Student: The target is a dinitrogenase iron-molybdenum cofactor biosynthesis domain-containing protein from Gammaproteobacteria.

Target sequence: MQVIKEIDDSKMLKIAFATSDRKTVNQHFGSARSFTIYGITESEAHLLMVSEFEDLKQDGNEDKLVIKIELLKDCVAVFCRACGASAVRQLMARNIHPVKVTDGPDDIDTIIHSLQQELKDSPAGWLGKAVKQMQREQQPDRLDFMAEETWDE

Starting minibinder: SRRAFRRALAAHLEKLEHDLETYKLELEFEGGISPEEFERRVRKHIKKLRRRLRRWLRRMARQ

Predicted structure:
Amino acid sequence: MQVIKEIDDSKMLKIAFATSDRKTVNQHFGSARSFTIYGITESEAHLLMVSEFEDLKQDGNEDKLVIKIELLKDCVAVFCRACGASAVRQLMARNIHPVKVTDGPDDIDTIIHSLQQELKDSPAGWLGKAVKQMQREQQPDRLDFMAEETWDE
Amino acid sequence: SRRAFRRALAAHLEKLEHDLETYKLELEFEGGISPEEFERRVRKHIKKLRRRLRRWLRRMARQ
């Protein structure tokens, strides 16, 4: 019998991993059949969701990419082996940072531990941006309308 | 107001930084280009961003 505990993930950074075995980042973003999403803090890591795309792969076009990215909409990053230019643009438009795993650890637990160490020390780059953005969203009086301007030409 | 202008400028700089990071990621994931070609493409993109910023600043100055 499954005991369901209500987990408050509103103060957690949500990070997706392109994985077929829930242990390693072994999938390319565009062809990934599954994503595992963790909520993390400096000290906690919780498996929040596993998304699978078997029913979507038969359509095989860029519209499937949009559906895939929409499933990750609350994530701040996605770890993958590779990511096509169209996917990079679409992910970044949603503030989801694609992280390429090439050398070094591809083990999800090890990656999470490394992120937690950085959170405890001094987060920089995409992680630092994510922390600052989360802090702004937890202040309801924040003036957010200035972000509606777009860079276009 | 000077504060409103500074906020709008900060927002534009954040969008420029985001656009540059997106372009750097596109190049990083693309692979297979020489270091010389990588540098050339990045310089060209920065030049485009500089032109966009200058146009925006001129609009703000003319009101």

Tutor: All structures and binding effects here are computed predictions, not experimental findings.

Student: The first mutant has A8W in the binder's first helix and R55I in its second. Neither old residue keeps contact with the target. What happens?

Tutor: The pair is predicted to destabilize the complex, so the starting design remains our reference. The binder shifts, but neither new side chain engages the target, and the contacts offer no explanation.

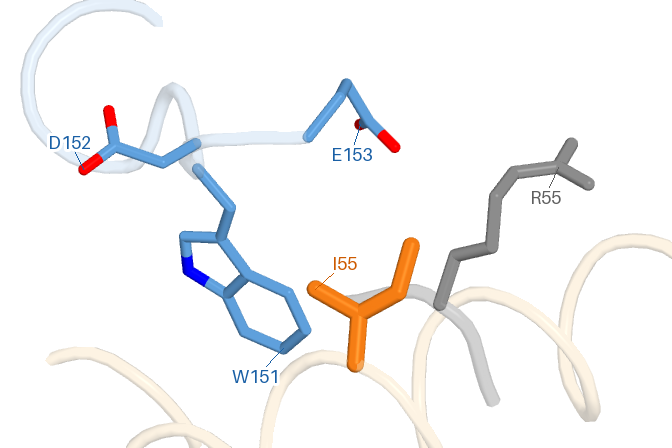
R55I near target W151, D152 and E153, with the old binder overlaid on the new pose; the old side chain is gray, the new one orange and the target's residues blue. Only one of the repeated predictions is pictured each time, with dashes for its possible hydrogen bonds; only those that persist from model to model count as bonds in the text.

Student: What about H18N with F38Q? In the first helix, H18 rests against target M92 and hydrogen-bonds to its backbone. F38, in the second, has no lasting target contact.

Tutor: Together they are predicted to boost binding greatly, and this becomes the reference. N18 keeps the backbone bond, while Q38 stays off the target. As the binder resettles, its T22 gains target V88 and its E21 eases away from M92 and H97. A compact amide may allow a better fit, but neither swap can be credited alone.

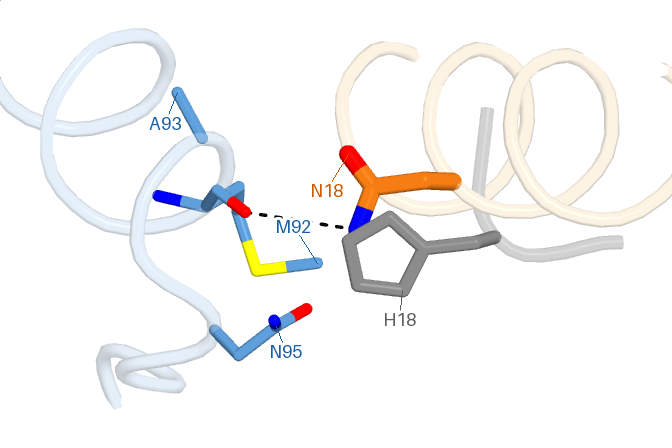
H18N with target M92, A93 and N95.

Student: Next is R3K with F29Y, both in the first helix. R3 has no stable partner, while F29 nestles among target C80, A82, C83, V88, P98 and K100.

Tutor: This mutant is predicted to diminish binding. K3 finds no partner either. Y29 hydrogen-bonds to the backbone of P98 and K100 but loses C80, A82, C83 and V88. Accommodating the hydroxyl may pull the ring out of its largely nonpolar pocket.

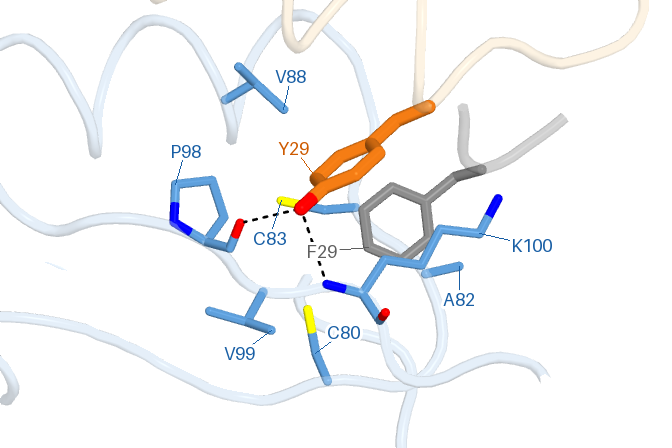
F29Y with target C80, A82, C83, V88, P98, V99 and K100.

Student: And F29Y with E21A? Binder E21 only grazes target M92 and K129.

Tutor: The prediction is a less stable complex. A21 just brushes M92. Y29 makes the same backbone bonds and keeps C83 and V88 this time, yet still loses C80 and A82, while binder T22 loses V88. The new bonds apparently fail to repay the lost packing.

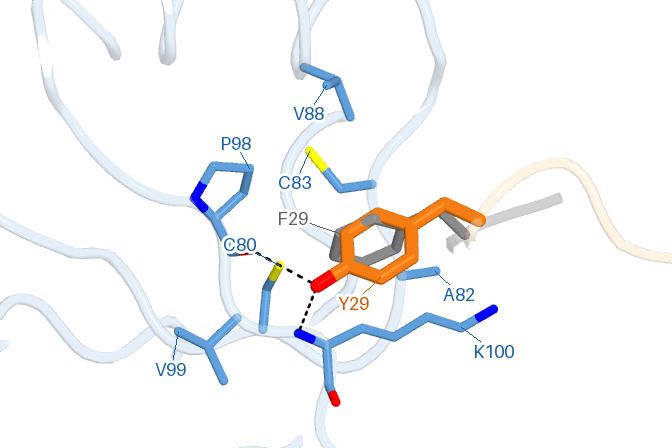
F29Y among target C80, A82, C83, V88, P98, V99 and K100.

Student: How about R3V and T22E? R3 is off the interface, and T22 lies against target V88, R89 and M92.

Tutor: They are predicted to destabilize the complex severely. V3 stays clear. E22 touches R89 and M92, but loses V88 and forms no salt bridge with R89. Binder N18 also loses its bond to M92. A longer, charged side chain probably fits poorly in this snug spot.

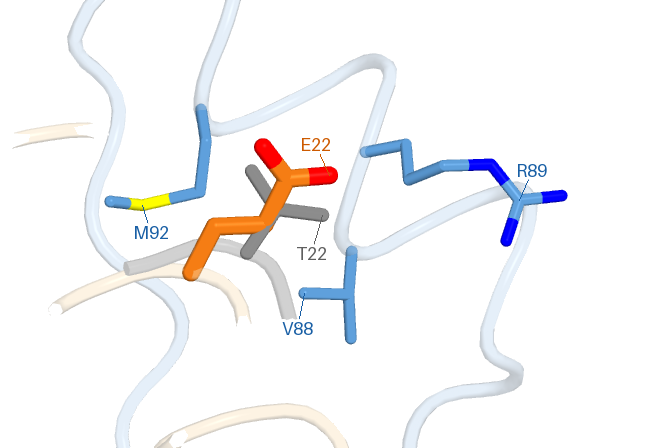
T22E with target V88, R89 and M92.

Student: Suppose we combine E26Q and F29W. Binder E26 lies along target A85, V88 and R89, forming a salt bridge with R89, and F29 occupies its pocket.

Tutor: Predicted binding falls sharply. Q26 hydrogen-bonds to the backbone of A85 but lets go of R89. W29 keeps most of the pocket, exchanging V88 for V99. The larger ring may displace the helix, though either swap could be responsible.

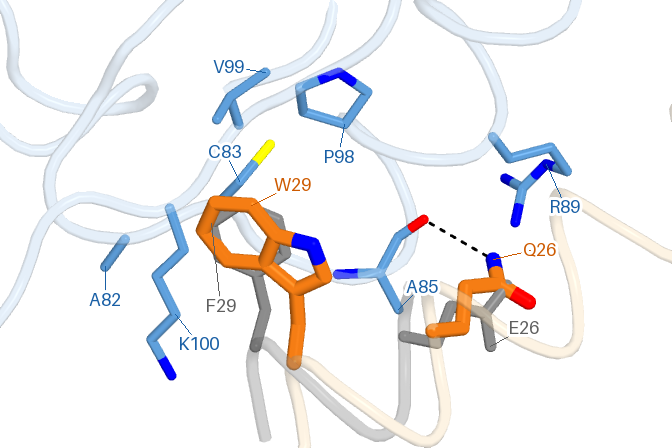
F29W and E26Q with target A82, C83, A85, R89, P98, V99 and K100.

Student: What if F29Y, in that pocket, comes with E28D? Binder E28 makes a backbone hydrogen bond to target K100.

Tutor: That is predicted to diminish binding. D28 has no lasting contact. Y29 bonds to the backbone of P98 and K100, but gives up C80, A82, C83 and V88, again suggesting that a polar tip draws the ring away from its seat.

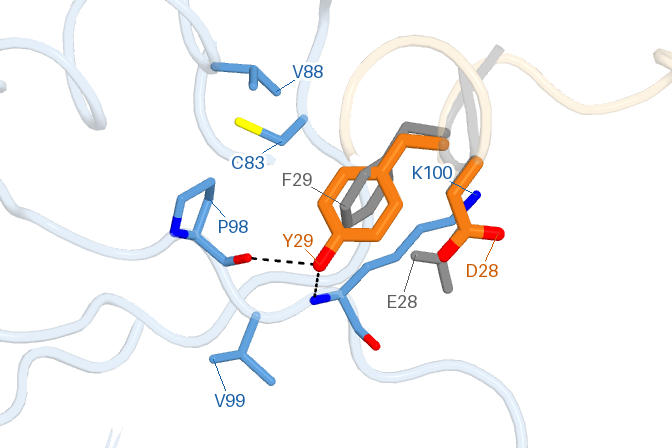
F29Y and E28D with target C83, V88, P98, V99 and K100, the old binder overlaid on the new pose.

Student: Now R3N and E21D. R3 is unengaged, and E21 skims target M92 and K129.

Tutor: Predicted binding is essentially unchanged, so we keep the reference. N3 grazes target E148, and D21 forms a salt bridge with K129. A charge pair at the rim may earn little because water competes for both partners.

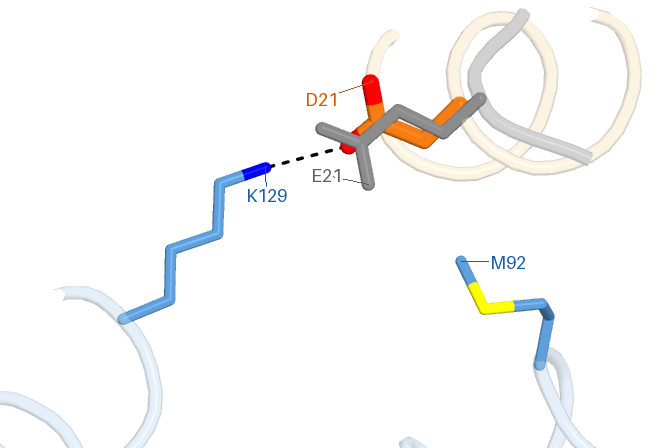
E21D with target M92 and K129.

Student: What do R3L and E26Y do? R3 has no partner, while E26 contacts target A85 and V88 and pairs with R89.

Tutor: They are predicted to destabilize the complex. L3 remains unengaged. Y26 touches A85 and hydrogen-bonds to R89, but loses V88. So do binder T22 and F29, although L25 gains it. The bulky ring seems to disturb its neighbours' packing.

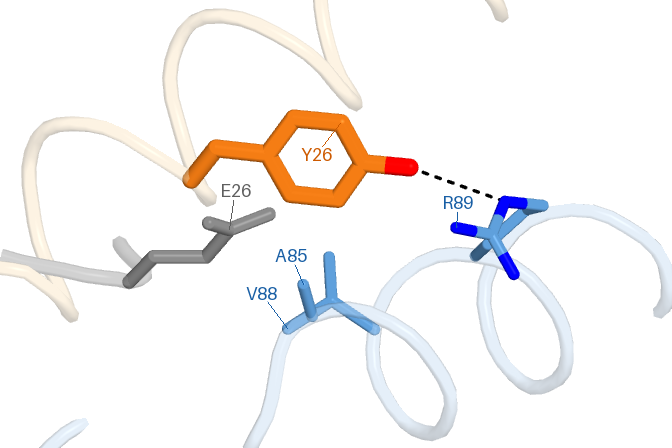
E26Y with target A85, V88 and R89.

Student: And R3V with E26L, replacing the same free arginine and the same glutamate paired with R89?

Tutor: This combination is predicted to boost binding and becomes the reference. L26 covers A85, V88 and R89 without a salt bridge, though binder T22 loses V88. Leucine plausibly suits the nonpolar patch made by alanine, valine and arginine's hydrocarbon stem. V3 makes no steady contact, but its contribution cannot be separated out.

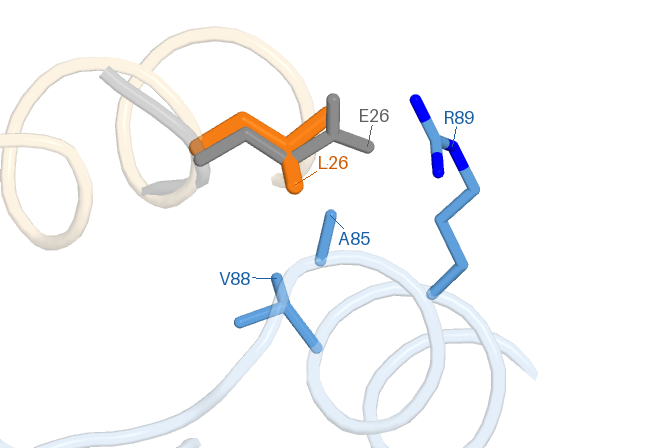
E26L with target A85, V88 and R89.

Student: Next come R6K and E28Y. Binder R6 has no regular partner; E28 leans on target K100 as well as making its backbone bond.

Tutor: A loss of stability is predicted. K6 reaches target W151, and Y28 still leans on K100, but the backbone bond is gone. The ring may nudge the helix out of alignment there.

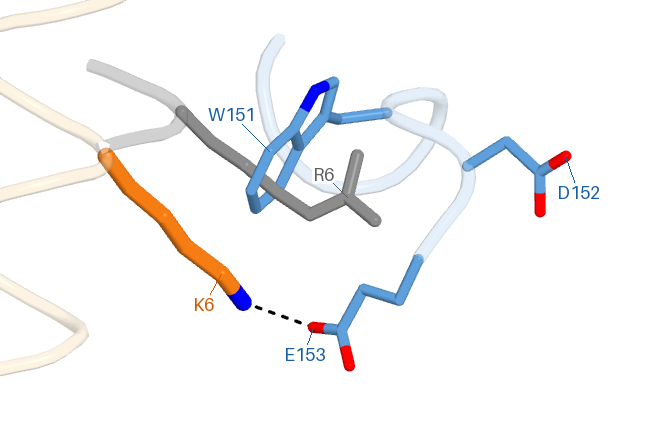
R6K with target W151, D152 and E153.

Student: What about L26R and E28Q? L26 covers target A85, V88 and R89, and E28 holds K100.

Tutor: The swaps are predicted to diminish binding. Q28 preserves the backbone bond. R26 keeps A85 and V88 but brings its positive charge close to R89, so repulsion is a likely cause.

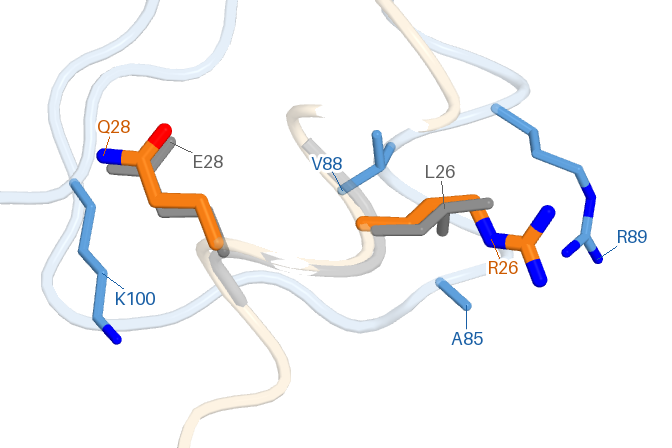
L26R and E28Q with target A85, V88, R89 and K100, the old binder overlaid on the new pose.

Student: Take E21V with F29L. E21 glances off target M92 and K129, and F29 fills the pocket between C80 and P98.

Tutor: The complex is predicted to be destabilized. V21 settles against M92, but L29 leaves the pocket for target G84 and A85, and binder E28 loses its bond to K100. Being hydrophobic seems insufficient here without the ring's shape and reach.

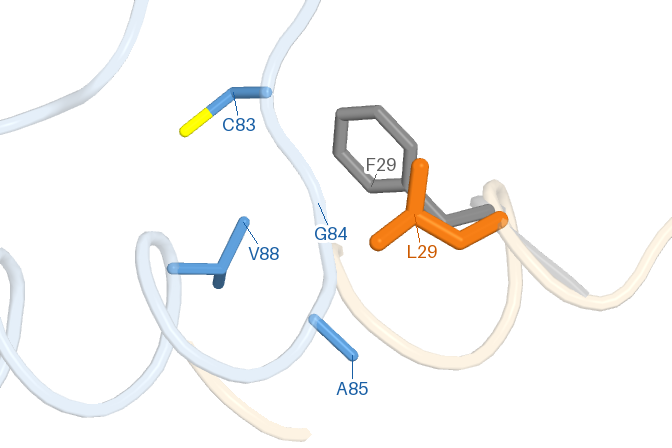
F29L with target C83, G84, A85 and V88, the old binder overlaid on the new pose.

Student: And L26E with F29M? That changes both the leucine on target A85, V88 and R89 and the ring in the pocket.

Tutor: This is predicted to diminish binding greatly. E26 regains the R89 salt bridge but misses A85. M29 retains only C83, P98 and K100, and E28's backbone bond disappears. Nonpolar coverage shrinks at both sites, which may explain the size of the loss.

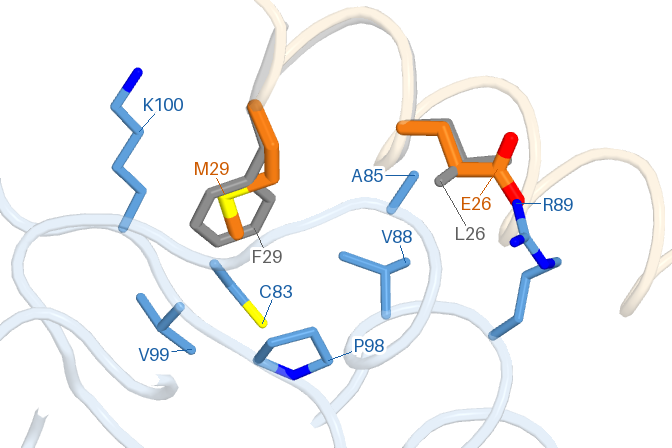
F29M and L26E with target C83, A85, V88, R89, P98, V99 and K100.

Student: How does T22I fare alongside F29Y? T22 now touches target R89 and M92, and F29 has its usual pocket.

Tutor: The pair is predicted to destabilize the complex heavily. No reliable binding arrangement emerges, so there are no new contacts to interpret. Extra bulk at position 22 might compound the tyrosine's poor fit, but that is a guess.

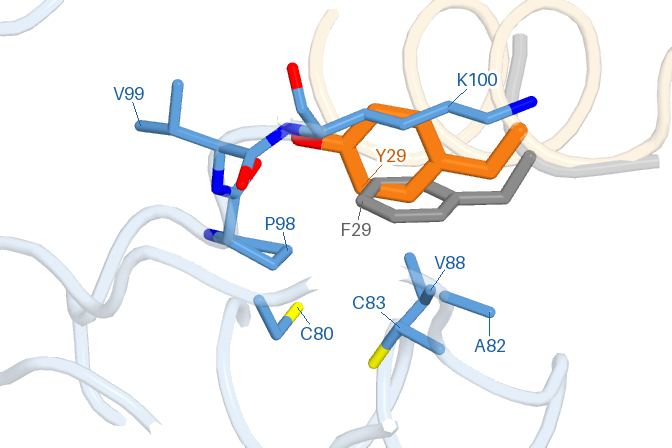
F29Y with target C80, A82, C83, V88, P98, V99 and K100, the mutant overlaid on the reference pose.

Student: What about R6K with E28Q? R6 is unengaged, and E28 rests on and bonds to target K100.

Tutor: Predicted stability stays about level, and the reference stands. K6 brushes target E149, while Q28 keeps the backbone bond. Since R6K also accompanied E28Y, that earlier loss points to the tyrosine. The bond may matter more than the charge at position 28.

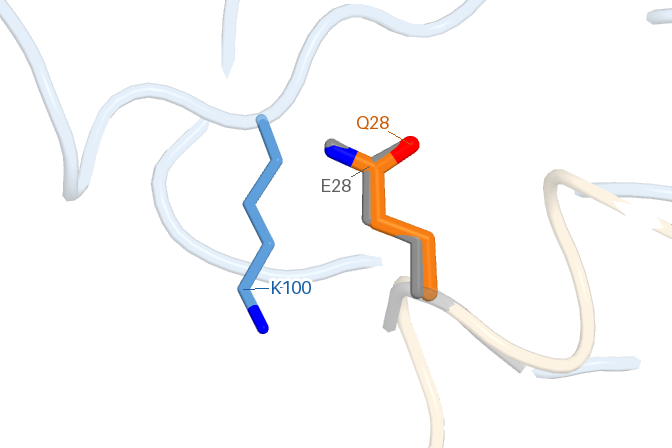
E28Q with target K100.

Student: And R6P with F29Y, changing the unengaged arginine and the pocket's phenylalanine?

Tutor: They are predicted to diminish binding. P6 has no target contact, though proline can disrupt a helix. Y29 again bonds to the backbone of P98 and K100 while losing C80 and A82, and E28's bond is lost. A new salt bridge from binder E14 to target R136 apparently cannot compensate.

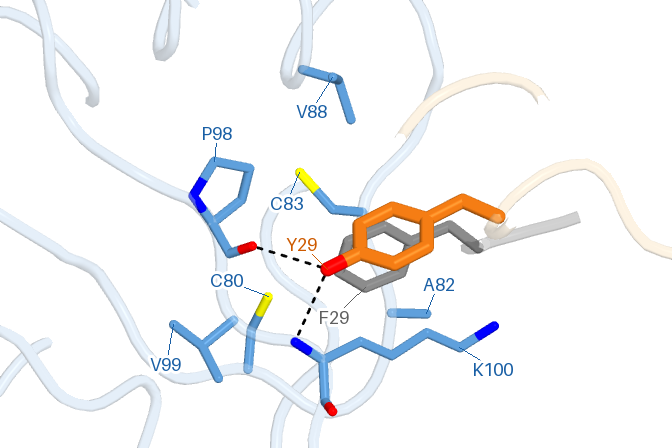
F29Y beside target C80, A82, C83, V88, P98, V99 and K100.

Student: Which design comes out best overall?

Tutor: The one carrying R3V, H18N, E26L and F38Q. It has a confidently modelled interface and is predicted to bind far better than the start.

Its sequence is: SRVAFRRALAAHLEKLENDLETYKLLLEFEGGISPEEQERRVRKHIKKLRRRLRRWLRRMARQ

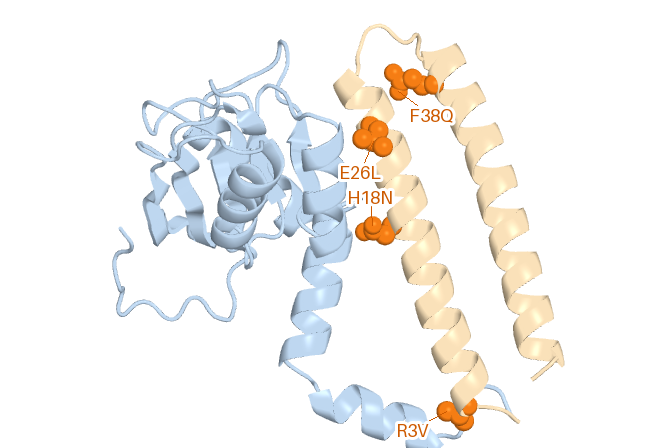
The whole final complex, with the target pale blue, the binder pale orange and side chains that differ from the start as orange spheres.

Student: So what does this target want from a binder?

Tutor: The predictions favor a largely nonpolar helix face with hydrogen bonds at either end. Binder N18 offers a compact amide to target N95 and the backbone of M92, while glutamate or glutamine at 28 preserves the backbone bond to K100. Between them, the small T22 fits against R89 and M92, and L26 covers A85, V88 and R89. L25, never varied, lies on M92, H97 and P98. Position 29 favors phenylalanine, seated among C80, A82, C83, V88, P98 and K100; every mutant replacing it fares worse.

Because the swaps come in pairs, individual effects remain inferences. Still, the predictions argue against larger residues at 22, a positive charge or bulky ring at 26, aspartate or tyrosine at 28, and trading close nonpolar packing for extra hydrogen bonds or salt bridges.